Biochemist: The target is bacterial dihydrofolate reductase: MSEEREEVVLVAAAAENGTIGREGGLPWHLPSDLAHFKRLTKGHPMLMGRKTWESIGKRPLPKRPTVVVTRDASYEVPAGVGRAGGVPEAIALARGMGVGPVFVAGGEGIYRAALPLATRVELTRVHAEVEGDARFPLEALAEGWERVSCERHEPDERHAYAYSFERYTPRR

The starting nanobody, numbered sequentially along its chain, is: EVQLVESGGGQVETGGSLRLSCQASGSILDAVLVAWFRQRPGKEREFVATIMNEDGRTTYGSSVKGRFTISRDNAKSTVYLQMNSLKPEDTAVYYCYALEPRRNSWGQGTQVTVSS

The two are predicted to dock like this:
Amino acid sequence: MSEEREEVVLVAAAAENGTIGREGGLPWHLPSDLAHFKRLTKGHPMLMGRKTWESIGKRPLPKRPTVVVTRDASYEVPAGVGRAGGVPEAIALARGMGVGPVFVAGGEGIYRAALPLATRVELTRVHAEVEGDARFPLEALAEGWERVSCERHEPDERHAYAYSFERYTPRR
Amino acid sequence: EVQLVESGGGQVETGGSLRLSCQASGSILDAVLVAWFRQRPGKEREFVATIMNEDGRTTYGSSVKGRFTISRDNAKSTVYLQMNSLKPEDTAVYYCYALEPRRNSWGQGTQVTVSS
């Protein structure tokens, strides 16, 4: 199997100050980022924390087999959805649910636990300072990871903020 | 580099038992977990069982829970899958898998055939 097919990929959108969420939702509306997210993840398994799972309505996104990470062994998930007590177990379960990379969709605690195991980060950087109650670990990204591509987009009639699609790989 | 070699597959009758072994040719102690997967004829690969390196915690797929047991012997760098009460639907190629920081490894697979 190729190394690319067995990747663990964090997928996130974060403001300049690291904000990824506020009150269980996204603090911005970026339709092009949603499209980017769908392009990256459709057809591949995902893992996410319980709060993120609940925020999307407790059902898998279309064509993205899902593992919910929670330490609560009694937490019920629908048929076909995995449940794991931690990120390593969730990666293993996800490997049995679809081909290609396994995507990590947050939230904050899940990103922090997954980063040491990940081979790639797909970060949308929202070029603004935005208030929120959850953070992406930008400090860990800056310390141990190298940005290998960056595609900047300016605001327009559908996007109130400038944003960049950034790809990172582990620093050698 | 960790190389994983499975053994112990073969043909067995319904209700029988087999024990699969997965031996690592590197440091299996660097793995975060070791797992077994299987691919049944005409099906996608599916999760069977996993064992965590740190605390030995195990997780099983629903179709094998209660019948299969994963274990490890650190002195031999080997992970086992004890398969009891085998059924024809357990017929598959069984793969050993190791998750390490920033990479993962697969074995070549061992065939298990359960006859009626």

Structural biologist: All the structures and binding effects we discuss are computed, not measured.

Biochemist: What does Val32Gln/Arg102Lys do to the binder?

Structural biologist: It is predicted to be strongly deleterious. In the parent sequence, Val32 in CDR1 rests against target Pro88, and Arg102 in CDR3 lies against target Trp145 and Pro170. The mutant cannot be placed reliably on the target. Glutamine brings a polar group to a nonpolar contact, while lysine keeps the charge but lacks arginine's flat guanidinium group, so either could be responsible.

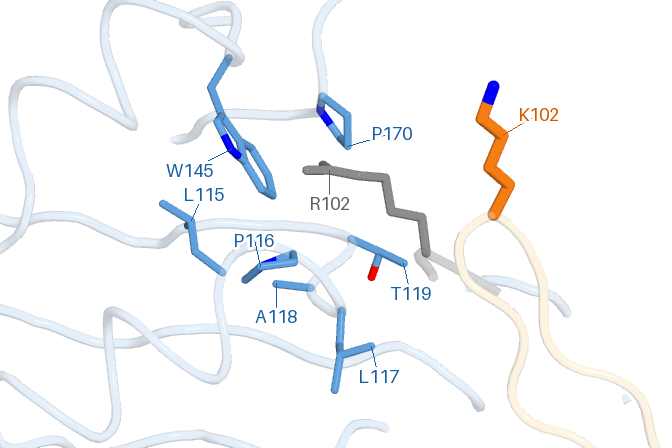
Arg102Lys overlaid on the parent pose near target Trp145 and Pro170, with the old side chain gray, the new one orange and target residues blue. Each close-up shows one of several predicted models, with close polar atoms joined by dashes; some don't hold up in repeat predictions, and the text doesn't count them.

Biochemist: What about Leu99Asp/Pro101Phe, both in CDR3?

Structural biologist: The predicted effect is large and negative. Leu99 normally nestles against target Pro88 and Ile91, while Pro101 only grazes target Pro116 and Leu117. No dependable binding mode emerges for the mutant. Burying aspartate's charge against nonpolar residues is a plausible cost, though losing proline could also loosen the loop.

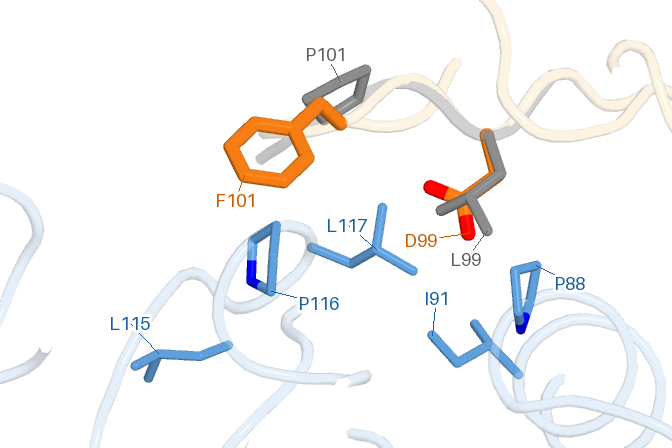
Leu99Asp/Pro101Phe overlaid on the parent pose, with target Pro88, Ile91, Pro116 and Leu117.

Biochemist: And Met52Ser/Pro101Thr?

Structural biologist: That pair is predicted to be neutral, so the parent sequence stays. Met52 in CDR2 contacts target Pro88 and Glu89, whereas the short serine hardly reaches Glu89. Thr101 remains as peripheral as the proline, and binder Val32 gains contact with target Leu117. Methionine seems dispensable, at least in this combination.

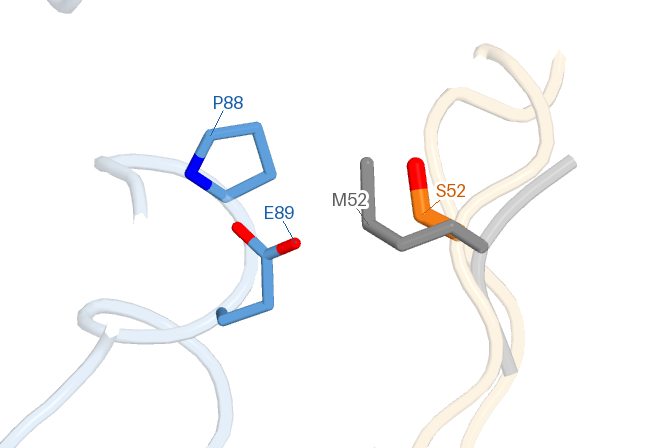
Met52Ser beside target Pro88 and Glu89.

Biochemist: How does Ile28Val/Asn104Tyr fare?

Structural biologist: It is expected to help, and becomes the parent sequence. Asn104 in CDR3 hydrogen-bonds to target Arg95 and the Glu6 backbone; tyrosine instead lies against Glu6 and bonds to the target's Glu3 backbone. Packing against Arg95 passes from binder Tyr97 to Trp106. The ring's broader surface may explain the gain. Position 28 in CDR1 makes no lasting contact either way, but an indirect contribution remains possible.

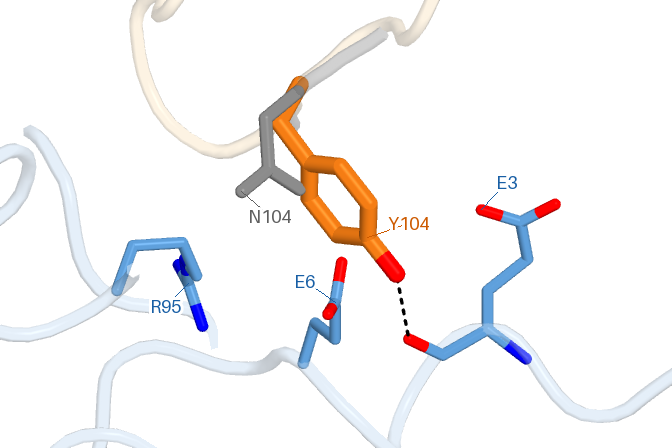
Asn104Tyr with target Glu3, Glu6 and Arg95.

Biochemist: What happens with Met52Ile alone?

Structural biologist: It is predicted to weaken binding greatly. Isoleucine keeps the contact with target Glu89 but loses Pro88. Elsewhere, binder Val32 gains target Leu117, and binder Arg102 loses target Trp145. Since the serine mutant also gives up Pro88, that loss is an unconvincing explanation. Isoleucine's branching next to the backbone may fit poorly here.

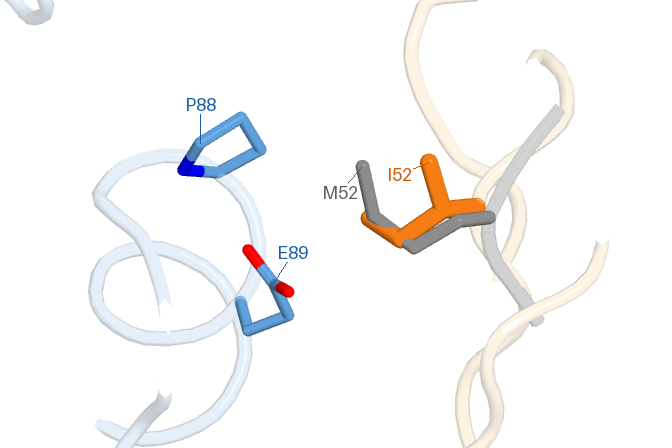
Met52Ile beside target Pro88 and Glu89.

Biochemist: And Met52Leu/Glu100Leu?

Structural biologist: The predicted effect is positive, and both mutations carry forward. Leu52 keeps only target Glu89, and binder Val32 gains target Leu117, just as with isoleucine, so these contacts don't explain the difference. Position 100 in CDR3 only brushes Leu117 before and after. Leucine's shape may suit position 52, or removing a charge near that nonpolar target residue may help.

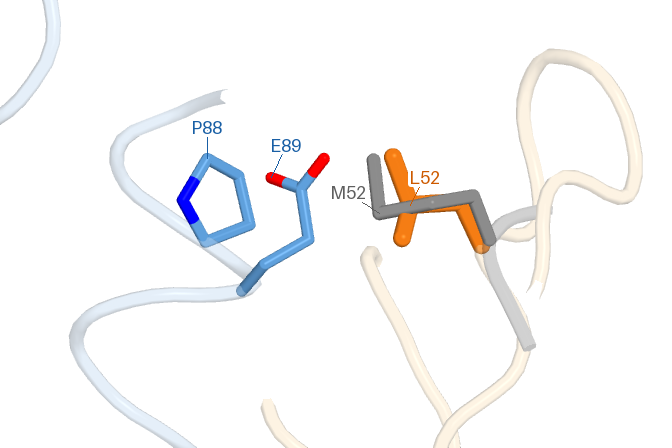
Met52Leu beside target Pro88 and Glu89.

Biochemist: What does Leu99Lys/Arg102Phe do?

Structural biologist: It is expected to hurt badly, and leaves the complex uncertain. Lysine puts a charge where Leu99 meets target Pro88 and Ile91, while phenylalanine replaces the arginine lying against target Trp145 and Pro170. Together with the aspartate mutant, this suggests that position 99 dislikes either charge, although neither mutation appears alone.

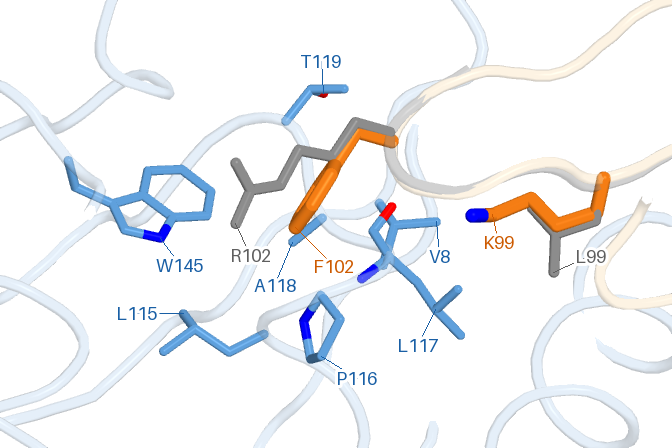
Leu99Lys/Arg102Phe overlaid on the parent pose, with target Leu115 through Thr119 and Trp145.

Biochemist: How about Tyr97Lys/Tyr104Phe?

Structural biologist: Binding is predicted to be much weaker. In the current parent sequence, Tyr97 in CDR3 both hydrogen-bonds to and leans on target Arg95, and Tyr104 lies against target Glu6, now bonding to that residue's backbone. The mutant's contacts cannot be assigned with confidence. Lysine might repel Arg95, and phenylalanine lacks tyrosine's hydrogen-bonding hydroxyl.

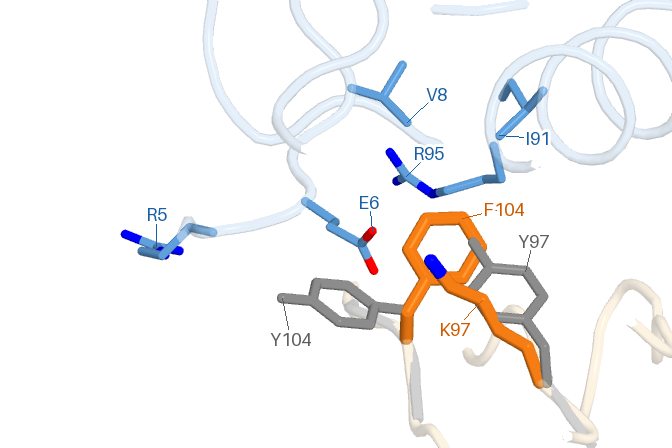
Tyr97Lys/Tyr104Phe overlaid on the parent pose, with target Glu6, Ile91 and Arg95.

Biochemist: What is the prediction for Pro101Met/Arg102Met?

Structural biologist: A strongly negative effect is predicted, with no trustworthy arrangement of the two proteins. Pro101 scarcely meets target Pro116 and Leu117, but its ring may steady the loop that holds Arg102 against target Trp145 and Pro170. Two flexible methionines supply neither that rigidity nor arginine's polar end.

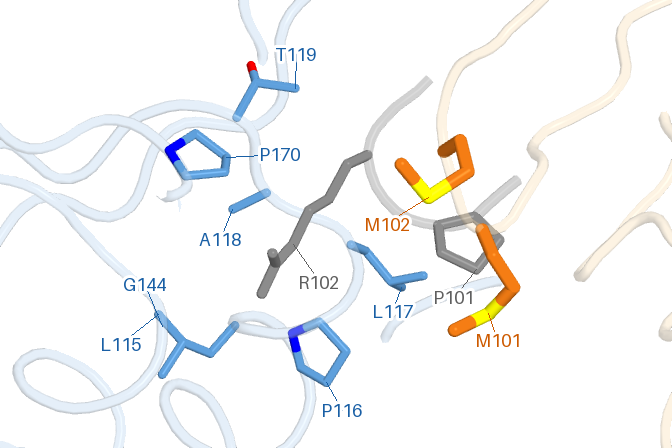
Pro101Met/Arg102Met overlaid on the parent pose, with target Pro116, Leu117 and Pro170.

Biochemist: And for Tyr97Lys/Pro101Ala?

Structural biologist: This mutant is predicted to be highly deleterious, and its placement is unresolved. Again a positive charge replaces the tyrosine that engages target Arg95, while alanine replaces a proline at the margin of target Pro116 and Leu117. Repulsion from Arg95 would fit both Tyr97Lys mutants, but each carries another mutation.

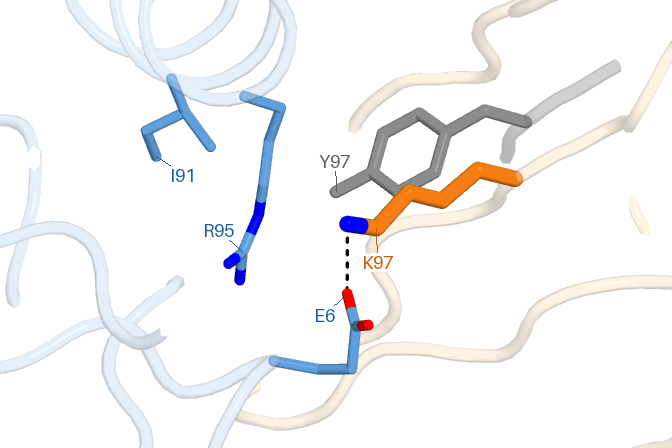
Tyr97Lys with target Glu6, Ile91 and Arg95.

Biochemist: What about Tyr97Asn/Arg102Lys?

Structural biologist: It is expected to hurt severely, and gives no reliable geometry. Asparagine is uncharged, but probably too short to reproduce tyrosine's contacts with target Arg95. Lysine may likewise cover target Trp145 and Pro170 less well than arginine. The two effects cannot be separated.

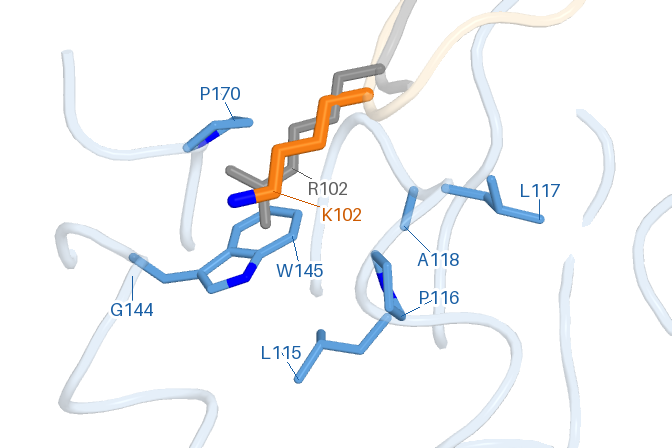
Arg102Lys with target Leu115 through Ala118, Trp145 and Pro170.

Biochemist: How does Arg57His/Pro101Phe compare with the parent sequence?

Structural biologist: It is predicted to weaken binding. Arg57 in CDR2 forms a salt bridge with target Glu89, which the shorter, mostly neutral histidine hardly reaches. Phe101 makes fuller contact with target Pro116 and Leu117 than proline does, and binder Leu52 picks up target Pro88. The added packing may be too little to repay the lost salt bridge.

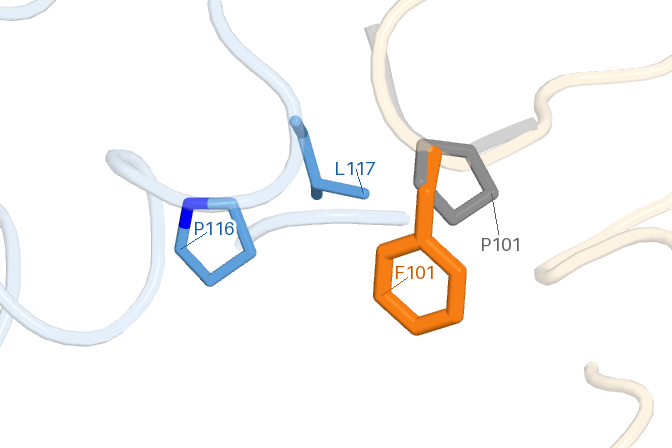
Pro101Phe beside target Pro116 and Leu117.

Biochemist: And Leu33Phe/Thr59Glu?

Structural biologist: The predicted effect is sharply negative. Leu33 in CDR1 fits against target Pro88 and Ala92, and Thr59 in CDR2 skims target Glu89 and Leu93. The mutant has no well-defined position on the target. Phenylalanine may be too bulky for that helix surface, and glutamate may repel Glu89.

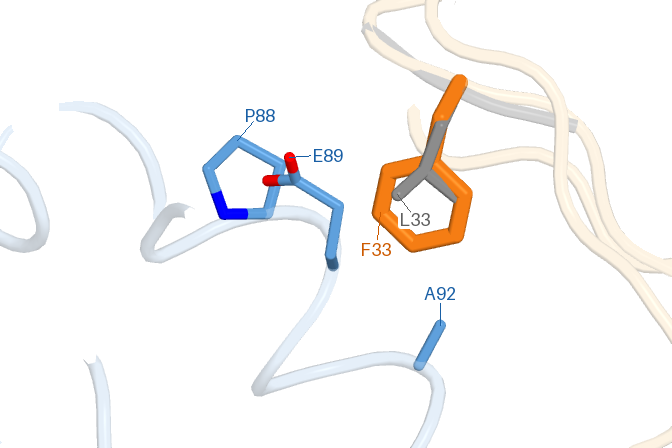
Leu33Phe overlaid on the parent pose, with target Pro88, Glu89 and Ala92.

Biochemist: What does Ala31Ile do?

Structural biologist: It is predicted to be beneficial, and joins the parent sequence. Neither residue at this CDR1 position makes a persistent target contact. However, binder Arg102 gains hydrogen bonds to the backbone of target Leu115 and Ala118, plus a backbone-to-backbone bond with Leu117, while binder Val32 loses its contact with Leu117. The larger side chain may act within the nanobody, settling CDR3 against the target.

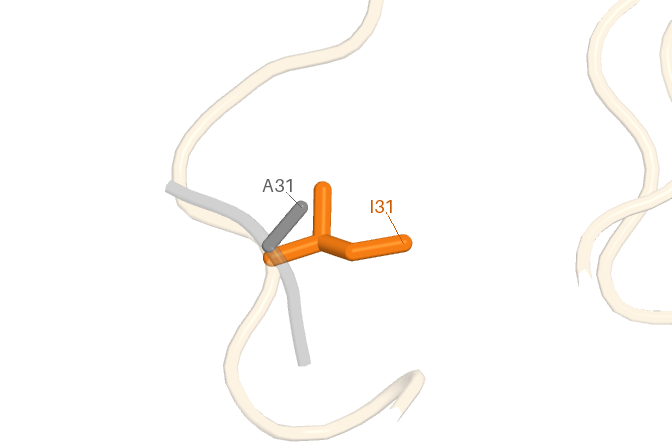
Ala31Ile, with no target residue near enough to be drawn.

Biochemist: What happens with Arg102Gly?

Structural biologist: That mutation is expected to hurt. Glycine keeps the backbone bond with target Leu117, but loses the bonds to Leu115 and Ala118 and the packing against Pro116, Ala118, Thr119 and Pro170. Binder Arg45 also loses its bond to the target's Arg95 backbone, though binder Leu52 gains target Pro88. As a lone mutation, it shows that the predictions value the arginine side chain itself.

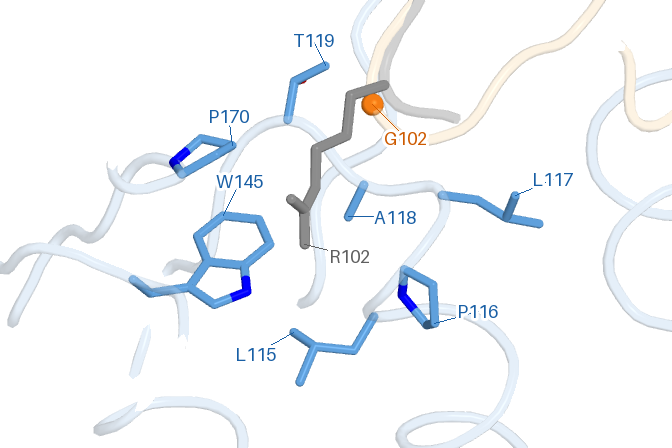
Arg102Gly with target Leu115 through Thr119, Trp145 and Pro170.

Biochemist: And Arg102Gly/Tyr104Ser?

Structural biologist: The pair is predicted to be deleterious. Gly102 again retains only the backbone bond with target Leu117, and Ser104 merely grazes target Glu6, giving up tyrosine's packing and hydrogen bond. Binder Arg45 again loses its bond to target Arg95, while binder Val32 regains Leu117. Both small residues seem to leave useful target surface uncovered.

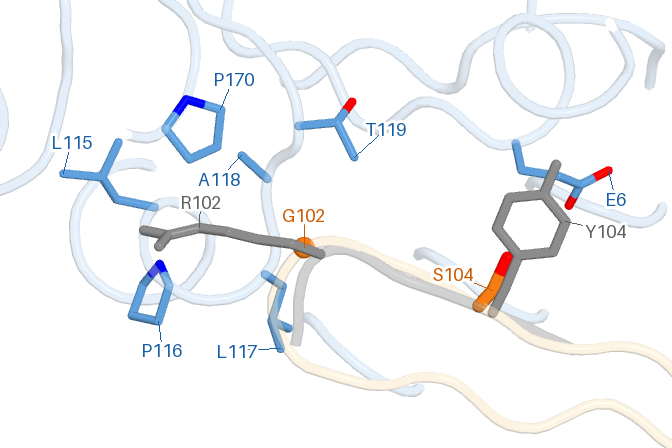
Arg102Gly/Tyr104Ser with target Glu6, Leu115 through Thr119 and Pro170.

Biochemist: How about Arg57Tyr/Arg102Phe?

Structural biologist: Far weaker binding is predicted, without a credible model of the complex. Tyrosine would relieve Arg57's closeness to the like-charged target Arg71, but cannot form its salt bridge with Glu89. Phenylalanine's ring cannot donate hydrogen bonds to the backbone of target Leu115 and Ala118. Aromatic bulk appears a poor substitute for this pair of arginines.

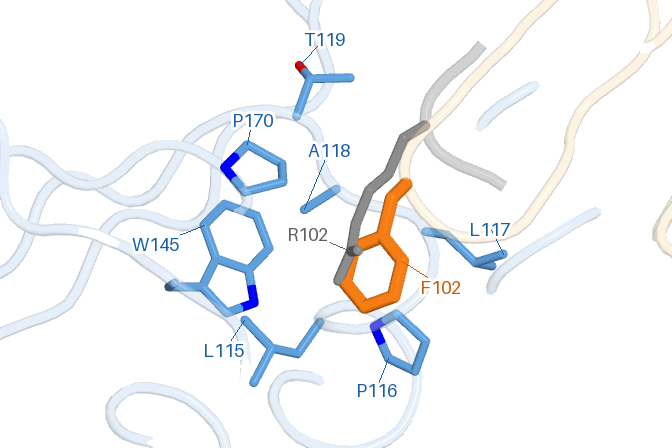
Arg102Phe with target Leu115 through Thr119, Trp145 and Pro170.

Biochemist: What does Thr50Val do?

Structural biologist: It is predicted to be neutral, and is not kept. Thr50 in CDR2 lightly touches target Glu89 and Ala92. Valine, with a methyl in place of the hydroxyl, settles against Ala92, but that small nonpolar contact brings no evident advantage.

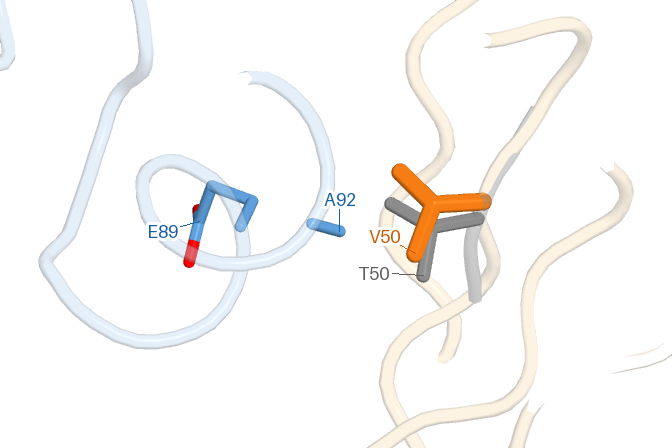
Thr50Val beside target Glu89 and Ala92.

Biochemist: Which design comes out best overall?

Structural biologist: The one carrying Ile28Val/Ala31Ile/Met52Leu/Glu100Leu/Asn104Tyr. It is predicted to bind far better than the starting nanobody, with a confidently modelled interface. Its sequence is: EVQLVESGGGQVETGGSLRLSCQASGSVLDIVLVAWFRQRPGKEREFVATILNEDGRTTYGSSVKGRFTISRDNAKSTVYLQMNSLKPEDTAVYYCYALLPRRYSWGQGTQVTVSS

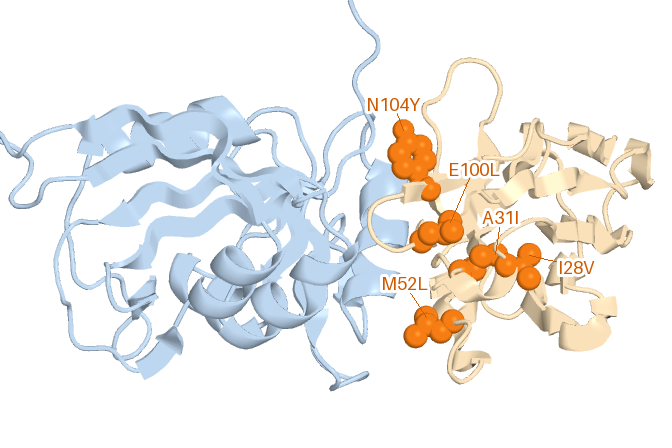
The whole final complex, with the target pale blue, the binder pale orange and side chains that differ from the start as orange spheres.

Biochemist: So what does this target want from a binder?

Structural biologist: The predictions favor nonpolar cover for the target helix from Pro88 to Gly96, supplied by binder Val32, Leu33 and Leu99 and framework Phe37 and Phe47. Around it, they favor partners for the target's acidic residues. Binder Arg57 pairs with Glu89 and Arg45 with Glu6, while the binder's aromatic Tyr104 and Trp106 give Glu6 both packing and hydrogen bonds.

At binder position 102 they favor arginine, which lies along target Leu115 through Thr119 and bonds to that backbone, apparently helped indirectly by binder Ile31. Leucine is favored at binder position 52, at least alongside Leu100, whereas isoleucine there is strongly disfavored, and glycine at 102 also costs predicted binding.

The remaining cautions rest on paired mutations and are less certain. In the binder, the predictions disfavor a charge at 99, lysine or asparagine in place of Tyr97, the loss of Arg57, and extra bulk at 33 combined with an acid at 59.